Interviewer: The target is the tRNA threonylcarbamoyladenosine biosynthesis protein TsaE from Rhodospirillales.

Target sequence: MPYSLDLNSPEQTARLARLCATLCRPGDCIALEGPMGAGKTVFARAFLRALCGDEGLDVPSPTFAFVQPYDSPQGPVHHYDLWRLGDPEGLWELGWDEALDGITLVEWPDKAGDALPEGALAVRLAVLENEGRRATLEGWTRSRCGQLWNLWQQAIPTPQQGERP

Starting minibinder sequence: MRLSEEELNIIVTALAYYAMENPGVRPSWWRAQDILDRLEAAEEAGDPDYEEERERAAEEIVEIYRRVAREHGPSRRLPEELRRLLR

The two are predicted to dock like this:
Amino acid sequence: MPYSLDLNSPEQTARLARLCATLCRPGDCIALEGPMGAGKTVFARAFLRALCGDEGLDVPSPTFAFVQPYDSPQGPVHHYDLWRLGDPEGLWELGWDEALDGITLVEWPDKAGDALPEGALAVRLAVLENEGRRATLEGWTRSRCGQLWNLWQQAIPTPQQGERP
Amino acid sequence: MRLSEEELNIIVTALAYYAMENPGVRPSWWRAQDILDRLEAAEEAGDPDYEEERERAAEEIVEIYRRVAREHGPSRRLPEELRRLLR
């Protein structure tokens, strides 16, 4: 069941990314979707900095390199941008099978076709008319998405005690 | 003990918070999450033993939480009523 979050600033996009990083473990794939300008770069930077424990980490765009590897306390992390990928067979030349043993962040995931792991968390960023953003989250189990939702609610002013969704 | 699915998720979320501050808790948090994932799979499969599995899962998750809380102090992330129940 998908979750939907309104993101009223780039700081909230970064916060969502850090919560996703908090909940990741080896084998997880984040499939980052959205049009240009939707906040994917903000998300990717915050996500990778959080995973690697380094707020000063350079996060270059992998648009032309296709993949950028990182080391984290939880093992290898790979940031893929598949926009320029012509054929999904090219993924194996980029180390895809080994990368999926660790944590992956994948931009333009539709280009991966069936090679995208079934348990990937889809994070779809949309631009709203008020220039805000909306994230739709789908693909993790109900309980994992529930954890993300619970963490998100605690960073925004807490709902009054006794109120439940 | 009878805990709702939401309450179990809140407990496992508290374990995530412990693991953020204390990396040594990460295996306990991951074990609790795996328990929830297996329970969700059993529900989706229509397992006739689902209610029994749910009760056992709740007991295991509570035991994991209590062990972590004994070492690191009770979670400030739990609603007060649930925190008192889990003492």

Designer: Every structure and every effect on binding described here is computed, not measured.

Interviewer: What comes of changing the binder's methionine 20 to leucine, proline 27 to arginine and aspartate 37 to glutamate?

Designer: This mutant is a better predicted binder and becomes the parent, the best design so far. In helix 2, Glu37 gives up a hydrogen bond to target Ser143 but keeps one to Thr141 and adds salt bridges to Arg25 and Arg144. Leu20 rests against target Thr22 as methionine did, and position 27 still has no lasting contact. Glutamate's longer reach plausibly helps, though the three effects cannot be separated.

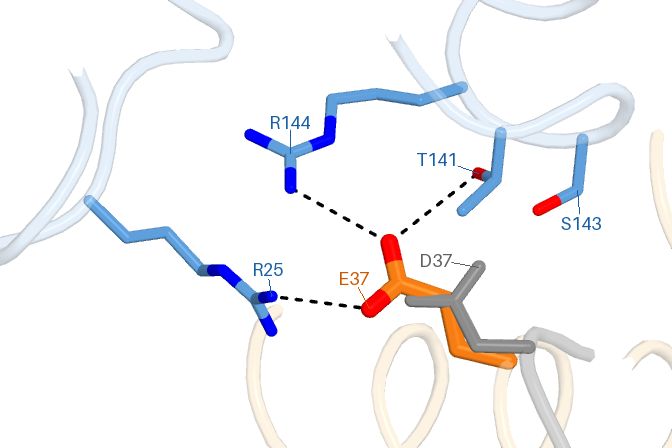
Aspartate 37 to glutamate, with the old side chain gray, the new one orange, and target Arg25, Thr141, Ser143 and Arg144 blue. Throughout, dashed lines are the polar contacts of just the one model drawn; only those that persist from model to model count as bonds in the text.

Interviewer: What about glutamate 40 to phenylalanine?

Designer: The calculation disfavors it, so the parent stays. The ring, on helix 2, still lies against target Arg142 and Ser143 but cannot make glutamate's hydrogen bonds to the serine's side chain and backbone. Covering this polar patch is apparently not enough.

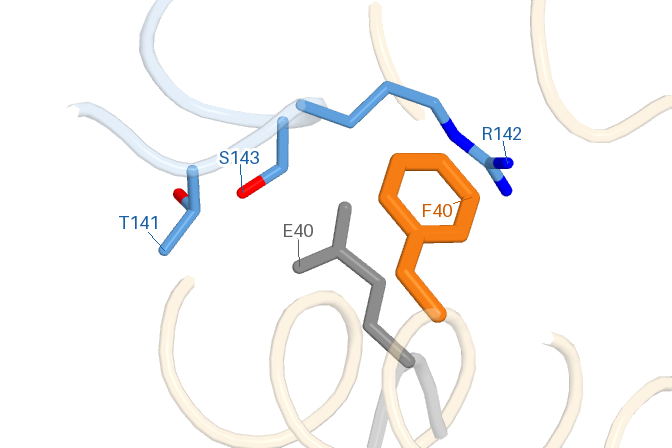
Glutamate 40 to phenylalanine, beside target Thr141, Arg142 and Ser143.

Interviewer: And tyrosine 17 to arginine, tryptophan 30 to arginine and leucine 85 to glutamate?

Designer: They are predicted to be tolerated, but bring no gain and are not kept. In helix 1, Arg17 trades tyrosine's packing against target Leu151 and Gln154 for hydrogen bonds to Gln154 and the Ala155 backbone. Arg30 covers target Arg25 and Pro26 as tryptophan did, and position 85 stays off the interface.

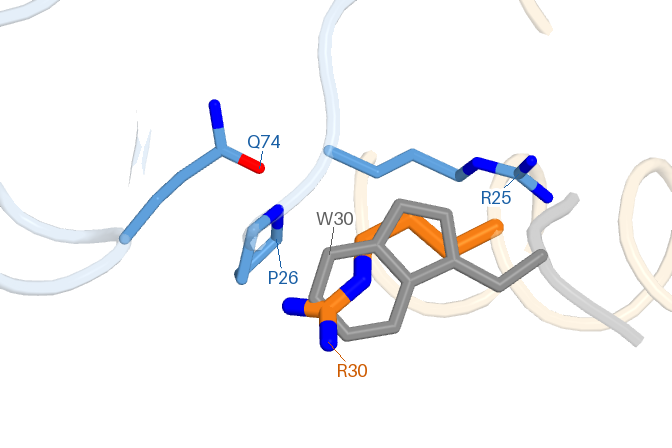
Tryptophan 30 to arginine, near target Arg25, Pro26 and Gln74.

Interviewer: How does arginine 26 to glutamate fare?

Designer: It is expected to reduce affinity and is dropped. The binder's Arg26, in helix 2, leans on target Gln74, whereas glutamate finds no steady partner. Binder Glu40 also loses part of its hold on target Ser143, which may add to the cost.

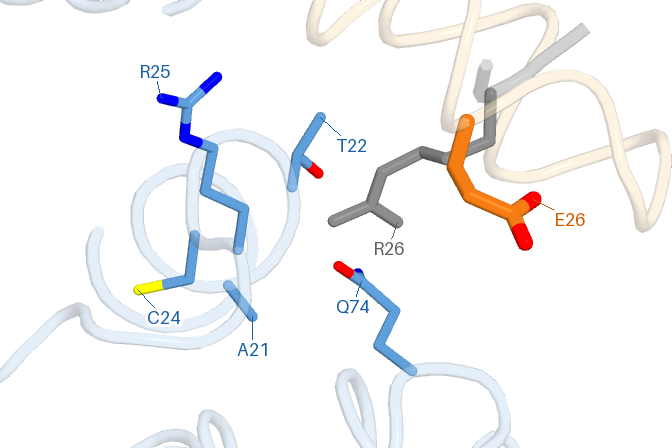
Arginine 26 to glutamate, with target Thr22, Arg25 and Gln74.

Interviewer: What if tryptophan 30 to methionine joins glutamate 40 to tryptophan and arginine 77 to lysine?

Designer: That is a far poorer predicted binder, and the parent stands. In the parent, Trp30 covers target Arg25 and Pro26, Glu40 bonds to target Ser143, and the loop residue Arg77 bonds to target Gln154. The mutant cannot be placed reliably on the target, so its contacts offer no explanation.

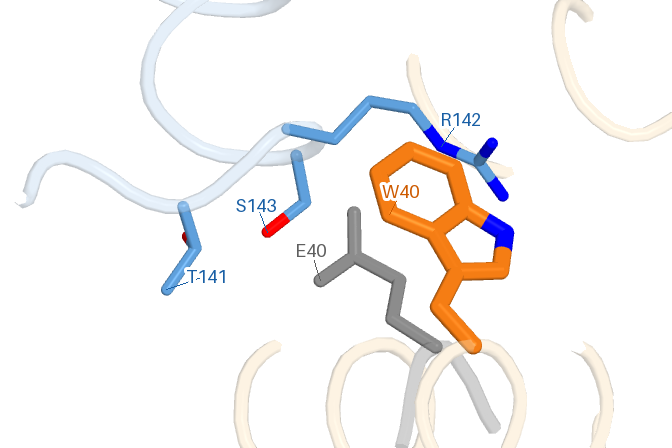
Glutamate 40 to tryptophan, with target Thr141, Arg142 and Ser143.

Interviewer: What does glutamate 37 to tyrosine do?

Designer: It is predicted to be severely damaging, so Glu37 stays. Tyrosine still touches target Thr141 but loses the hydrogen bond to it and the salt bridges to Arg25 and Arg144. This lone mutation suggests that the basic patch wants a carboxylate.

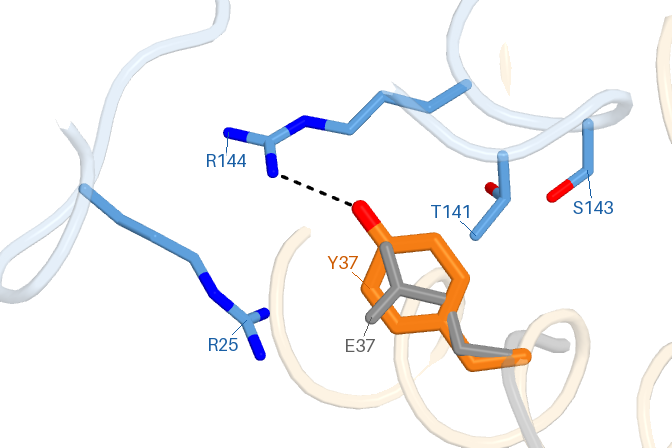
Glutamate 37 to tyrosine, among target Arg25, Thr141, Ser143 and Arg144.

Interviewer: How about glutamate 5 to aspartate, tryptophan 29 to tyrosine and glutamate 80 to threonine?

Designer: Predicted binding hardly moves, and the parent is retained. The shorter Asp5, in helix 1, loses the salt bridge to target Arg142. Tyr29, in helix 2, lets go of target Arg25 but preserves the contact with Leu23 and the hydrogen bond to Gln147. Position 80 has no lasting partner either way.

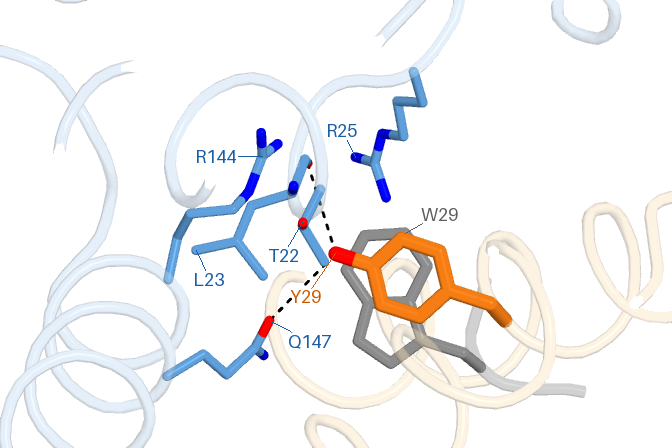
Tryptophan 29 to tyrosine, near target Leu23, Arg25 and Gln147.

Interviewer: What of asparagine 9 to aspartate, leucine 20 to asparagine and glutamate 40 to aspartate?

Designer: Expected affinity is about the same, leaving the parent in place. In helix 1, Asn9 only grazes the target, while Asp9 forms a salt bridge with target Arg142. Asp40 pairs with that arginine too and still bonds to target Seru200b143's side chain and backbone. But Asn20 scarcely reaches target Thr22, and binder Trp29 loses its bond to target Gln147, so gains and losses may cancel.

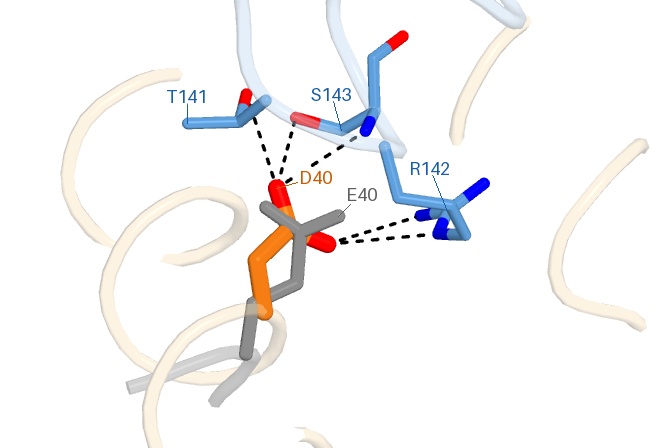
Glutamate 40 to aspartate, beside target Thr141, Arg142 and Ser143.

Interviewer: And tryptophan 29 to tyrosine alongside asparagine 9 to alanine and tyrosine 17 to glutamate?

Designer: The calculation is indifferent, so none is adopted. Ala9 gives up only asparagine's glancing contacts. Glu17 keeps target Leu151 but not Gln154, and Tyr29 again holds target Leu23 and Gln147 while releasing Arg25.

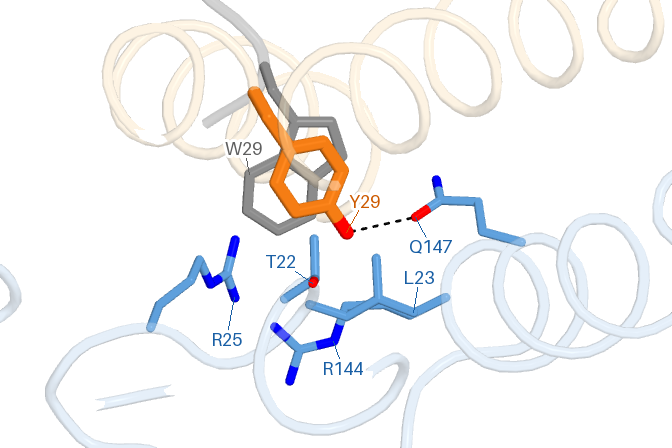
Tryptophan 29 to tyrosine, with target Thr22, Leu23, Arg25, Arg144 and Gln147.

Interviewer: What follows from asparagine 9 to histidine, leucine 78 to serine and proline 79 to leucine?

Designer: Affinity is expected to fall sharply, and the mutant is discarded. His9 settles against target Ser143, while binder Glu40 loses its packing there. Loop positions 78 and 79 have no steady target contact before or after. The contacts hardly explain so large a drop; the binder's loop may be disturbed.

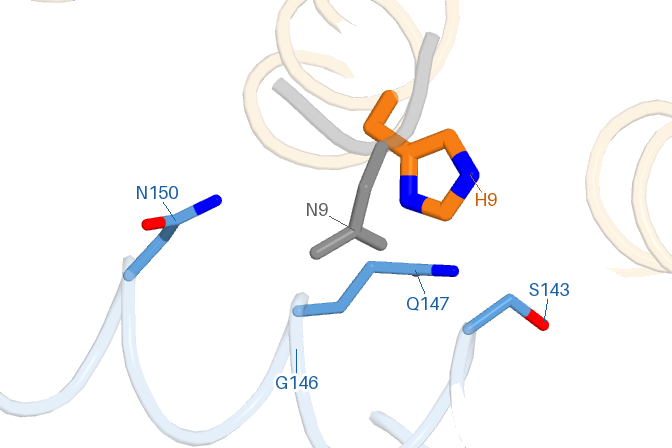
Asparagine 9 to histidine, near target Ser143, Gly146, Gln147 and Asn150.

Interviewer: How do leucine 20 to valine, glutamate 40 to glutamine and glutamate 80 to lysine fare?

Designer: They are strongly disfavored by the calculation and left behind. The contacts do not show why: Val20 still meets target Thr22, Gln40 keeps the bonds to target Ser143, and position 80 remains unengaged. Losing negative charge beside target Arg142 is one possibility, but no mutation is isolated here.

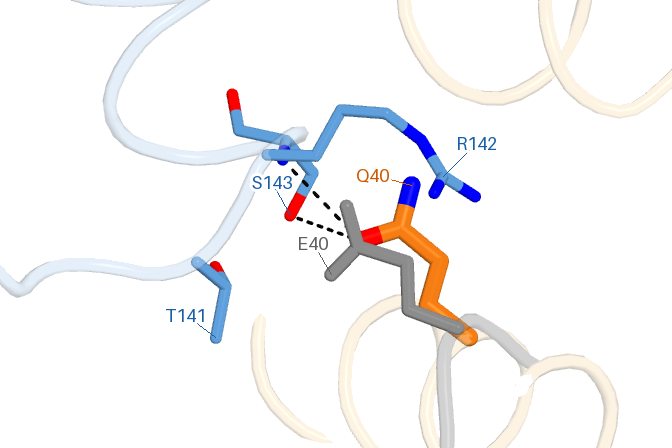
Glutamate 40 to glutamine, beside target Thr141, Arg142 and Ser143.

Interviewer: What about tyrosine 17 to phenylalanine?

Designer: It is expected to enhance affinity, making this mutant the new parent. Tyrosine lay against target Leu151 and Gln154; phenylalanine also reaches Asn150, Ala155 and Ile156. Without the hydroxyl, the ring probably fits this partly nonpolar surface more snugly. Binder Glu6 and Glu7 also meet target Pro159, and Glu7 pairs with target Arg164.

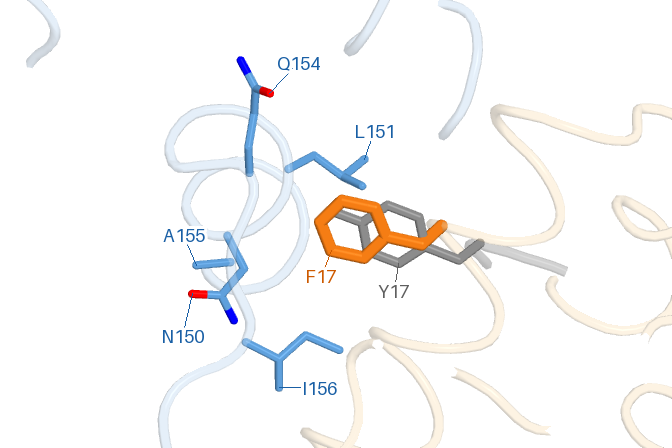
Tyrosine 17 to phenylalanine, among target Asn150, Leu151, Gln154, Ala155 and Ile156.

Interviewer: And alanine 69 to valine?

Designer: This gives a much poorer predicted binder, so alanine stays. Neither residue, in helix 3, engages the target. Yet binder Glu6 and Glu7 lose their contacts with the target's tail, although a few others form elsewhere. The bulkier, branched valine may act indirectly by straining the binder's fold.

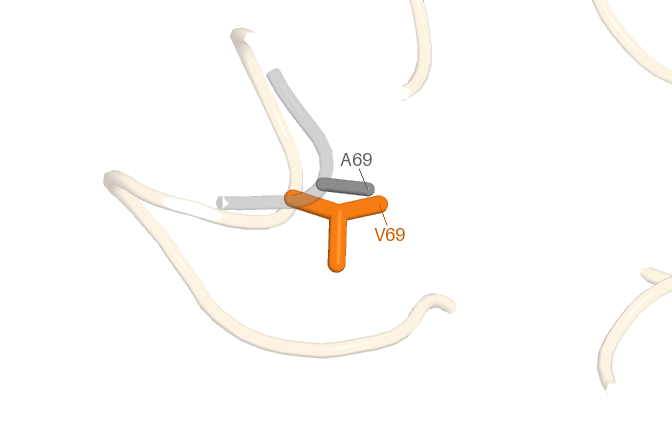
Alanine 69 to valine, with no target residue close enough to draw.

Interviewer: What happens with phenylalanine 17 to glutamate, tryptophan 30 to arginine and glutamate 37 to aspartate?

Designer: The combination is predicted to be very damaging and is rejected. Glu17 merely brushes the surface that phenylalanine covered. Arg30 keeps target Arg25 and bonds to Gln74 but leaves Pro26, while Asp37 pairs with target Arg25 but no longer Arg144. Glu17 and Arg30 each appeared in tolerated mutants, which casts suspicion on Asp37, but glutamate then replaced tyrosine rather than phenylalanine.

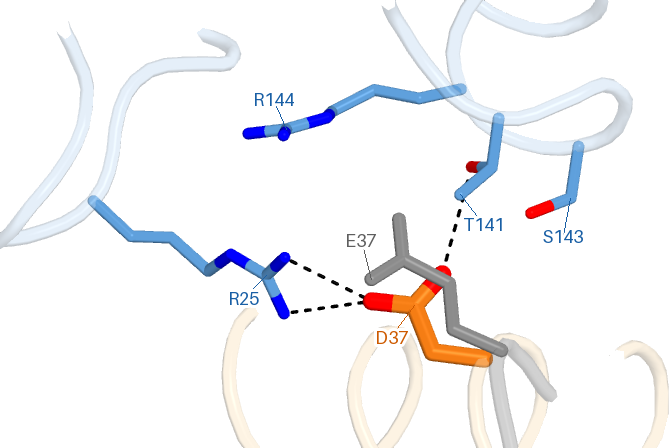
Glutamate 37 to aspartate, among target Arg25, Thr141, Ser143 and Arg144.

Interviewer: How about aspartate 34 to threonine, leucine 36 to valine and leucine 85 to serine?

Designer: The prediction is neutral, and the parent remains. In helix 2, Thr34 turns a faint contact with target Arg25 into a hydrogen bond, while the shorter Val36 nearly loses target Ser143. Ser85 gives up a marginal touch on target Arg164. These small changes may offset one another.

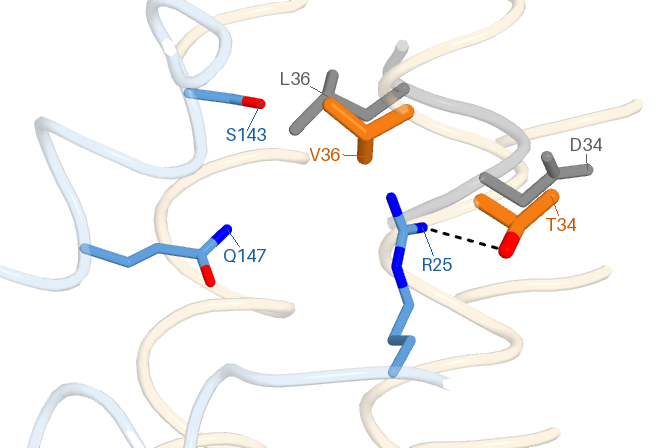
Leucine 36 to valine and aspartate 34 to threonine, near target Arg25, Ser143 and Gln147.

Interviewer: What of tryptophan 29 to leucine, aspartate 34 to arginine and glutamate 44 to aspartate?

Designer: Together they are predicted to be advantageous, and all three enter the parent. In helix 2, Asp44 gains a salt bridge to target Arg142, and Arg34 lies against target Arg25 despite their like charges. Leu29 sheds most of tryptophan's contacts, but binder Trp30 and Gln33 now bond to the backbone of target Cys24 and Leu23, respectively. The smaller residue may let its neighbors approach, though its share is uncertain.

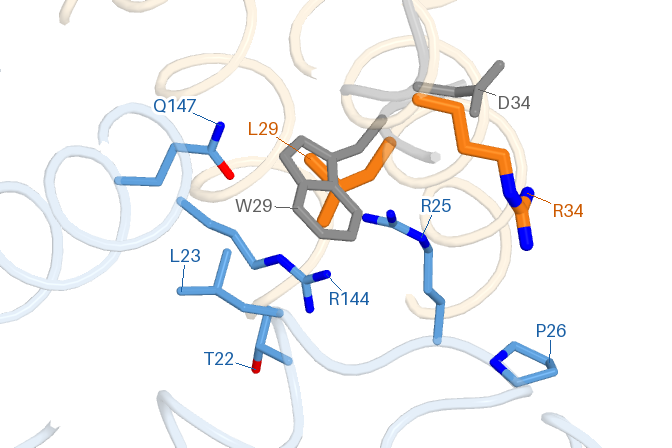
Tryptophan 29 to leucine and aspartate 34 to arginine, near target Thr22, Leu23, Arg25 and Gln147.

Interviewer: And arginine 34 to alanine, leucine 39 to valine and glutamate 43 to aspartate?

Designer: They are predicted to be tolerated, without benefit, and are not kept. Ala34 removes both the like-charge pairing and most of the packing with target Arg25. Along the same helix, position 39 stays off the interface, and Asp43 preserves the salt bridge to target Arg142. The binder's Arg34 seems dispensable.

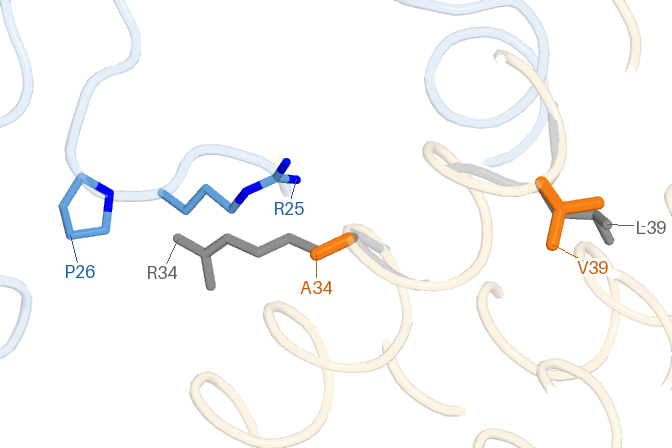
Arginine 34 to alanine and leucine 39 to valine, with target Arg25 and Pro26.

Interviewer: What does aspartate 44 to glutamate do?

Designer: Computed binding is essentially unchanged, so Asp44 stays. Glutamate loses the salt bridge to target Arg142, and binder Glu40 stops packing there. That bridge apparently adds little, perhaps because other binder acids already surround the arginine.

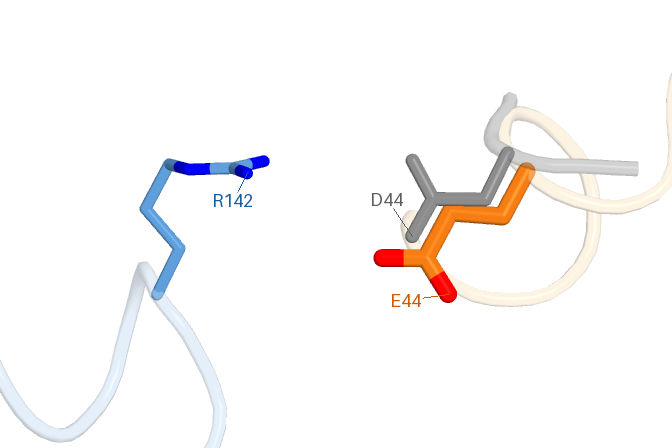
Aspartate 44 to glutamate, beside target Arg142.

Interviewer: Which design is best overall?

Designer: The current parent, a far better predicted binder than the start, with a confidently modelled interface. It carries tyrosine 17 to phenylalanine, methionine 20 to leucine, proline 27 to arginine, tryptophan 29 to leucine, aspartate 34 to arginine, aspartate 37 to glutamate and glutamate 44 to aspartate.

Final sequence: MRLSEEELNIIVTALAFYALENPGVRRSLWRAQRILERLEAAEDAGDPDYEEERERAAEEIVEIYRRVAREHGPSRRLPEELRRLLR

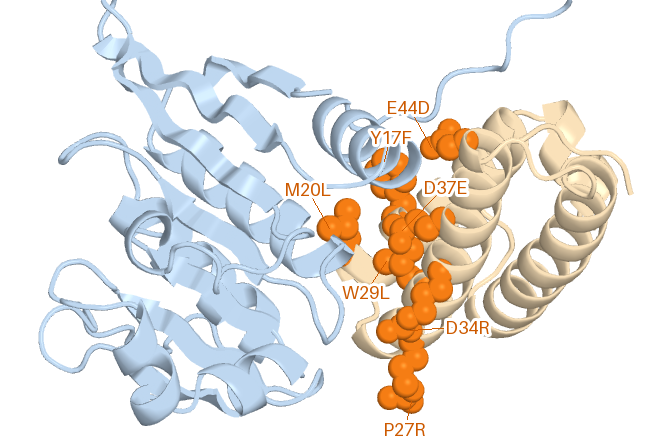
The final complex, with the target pale blue, the binder pale orange and side chains that differ from the start as orange spheres.

Interviewer: What does this target want from a binder?

Designer: The predictions favor acids on helix 2 facing the target's arginines: glutamate at 37, reaching Arg25 and Arg144, and a carboxylate at 40 for Arg142 and Ser143. On helix 1 they favor phenylalanine at 17, against target Leu151 and Ile156, with leucine at 20 accompanying it beside target Thr22. Arginine at 26 is preferred to glutamate. Leucine at 29, with binder Trp30 and Gln33 bonding to the target backbone, is favored as part of a combination.

They argue against aromatic rings at 37 or 40 and valine at 69, and suggest caution with the binder's Leu78 and Pro79 loop. Even a position that never touches the target can carry a large predicted cost.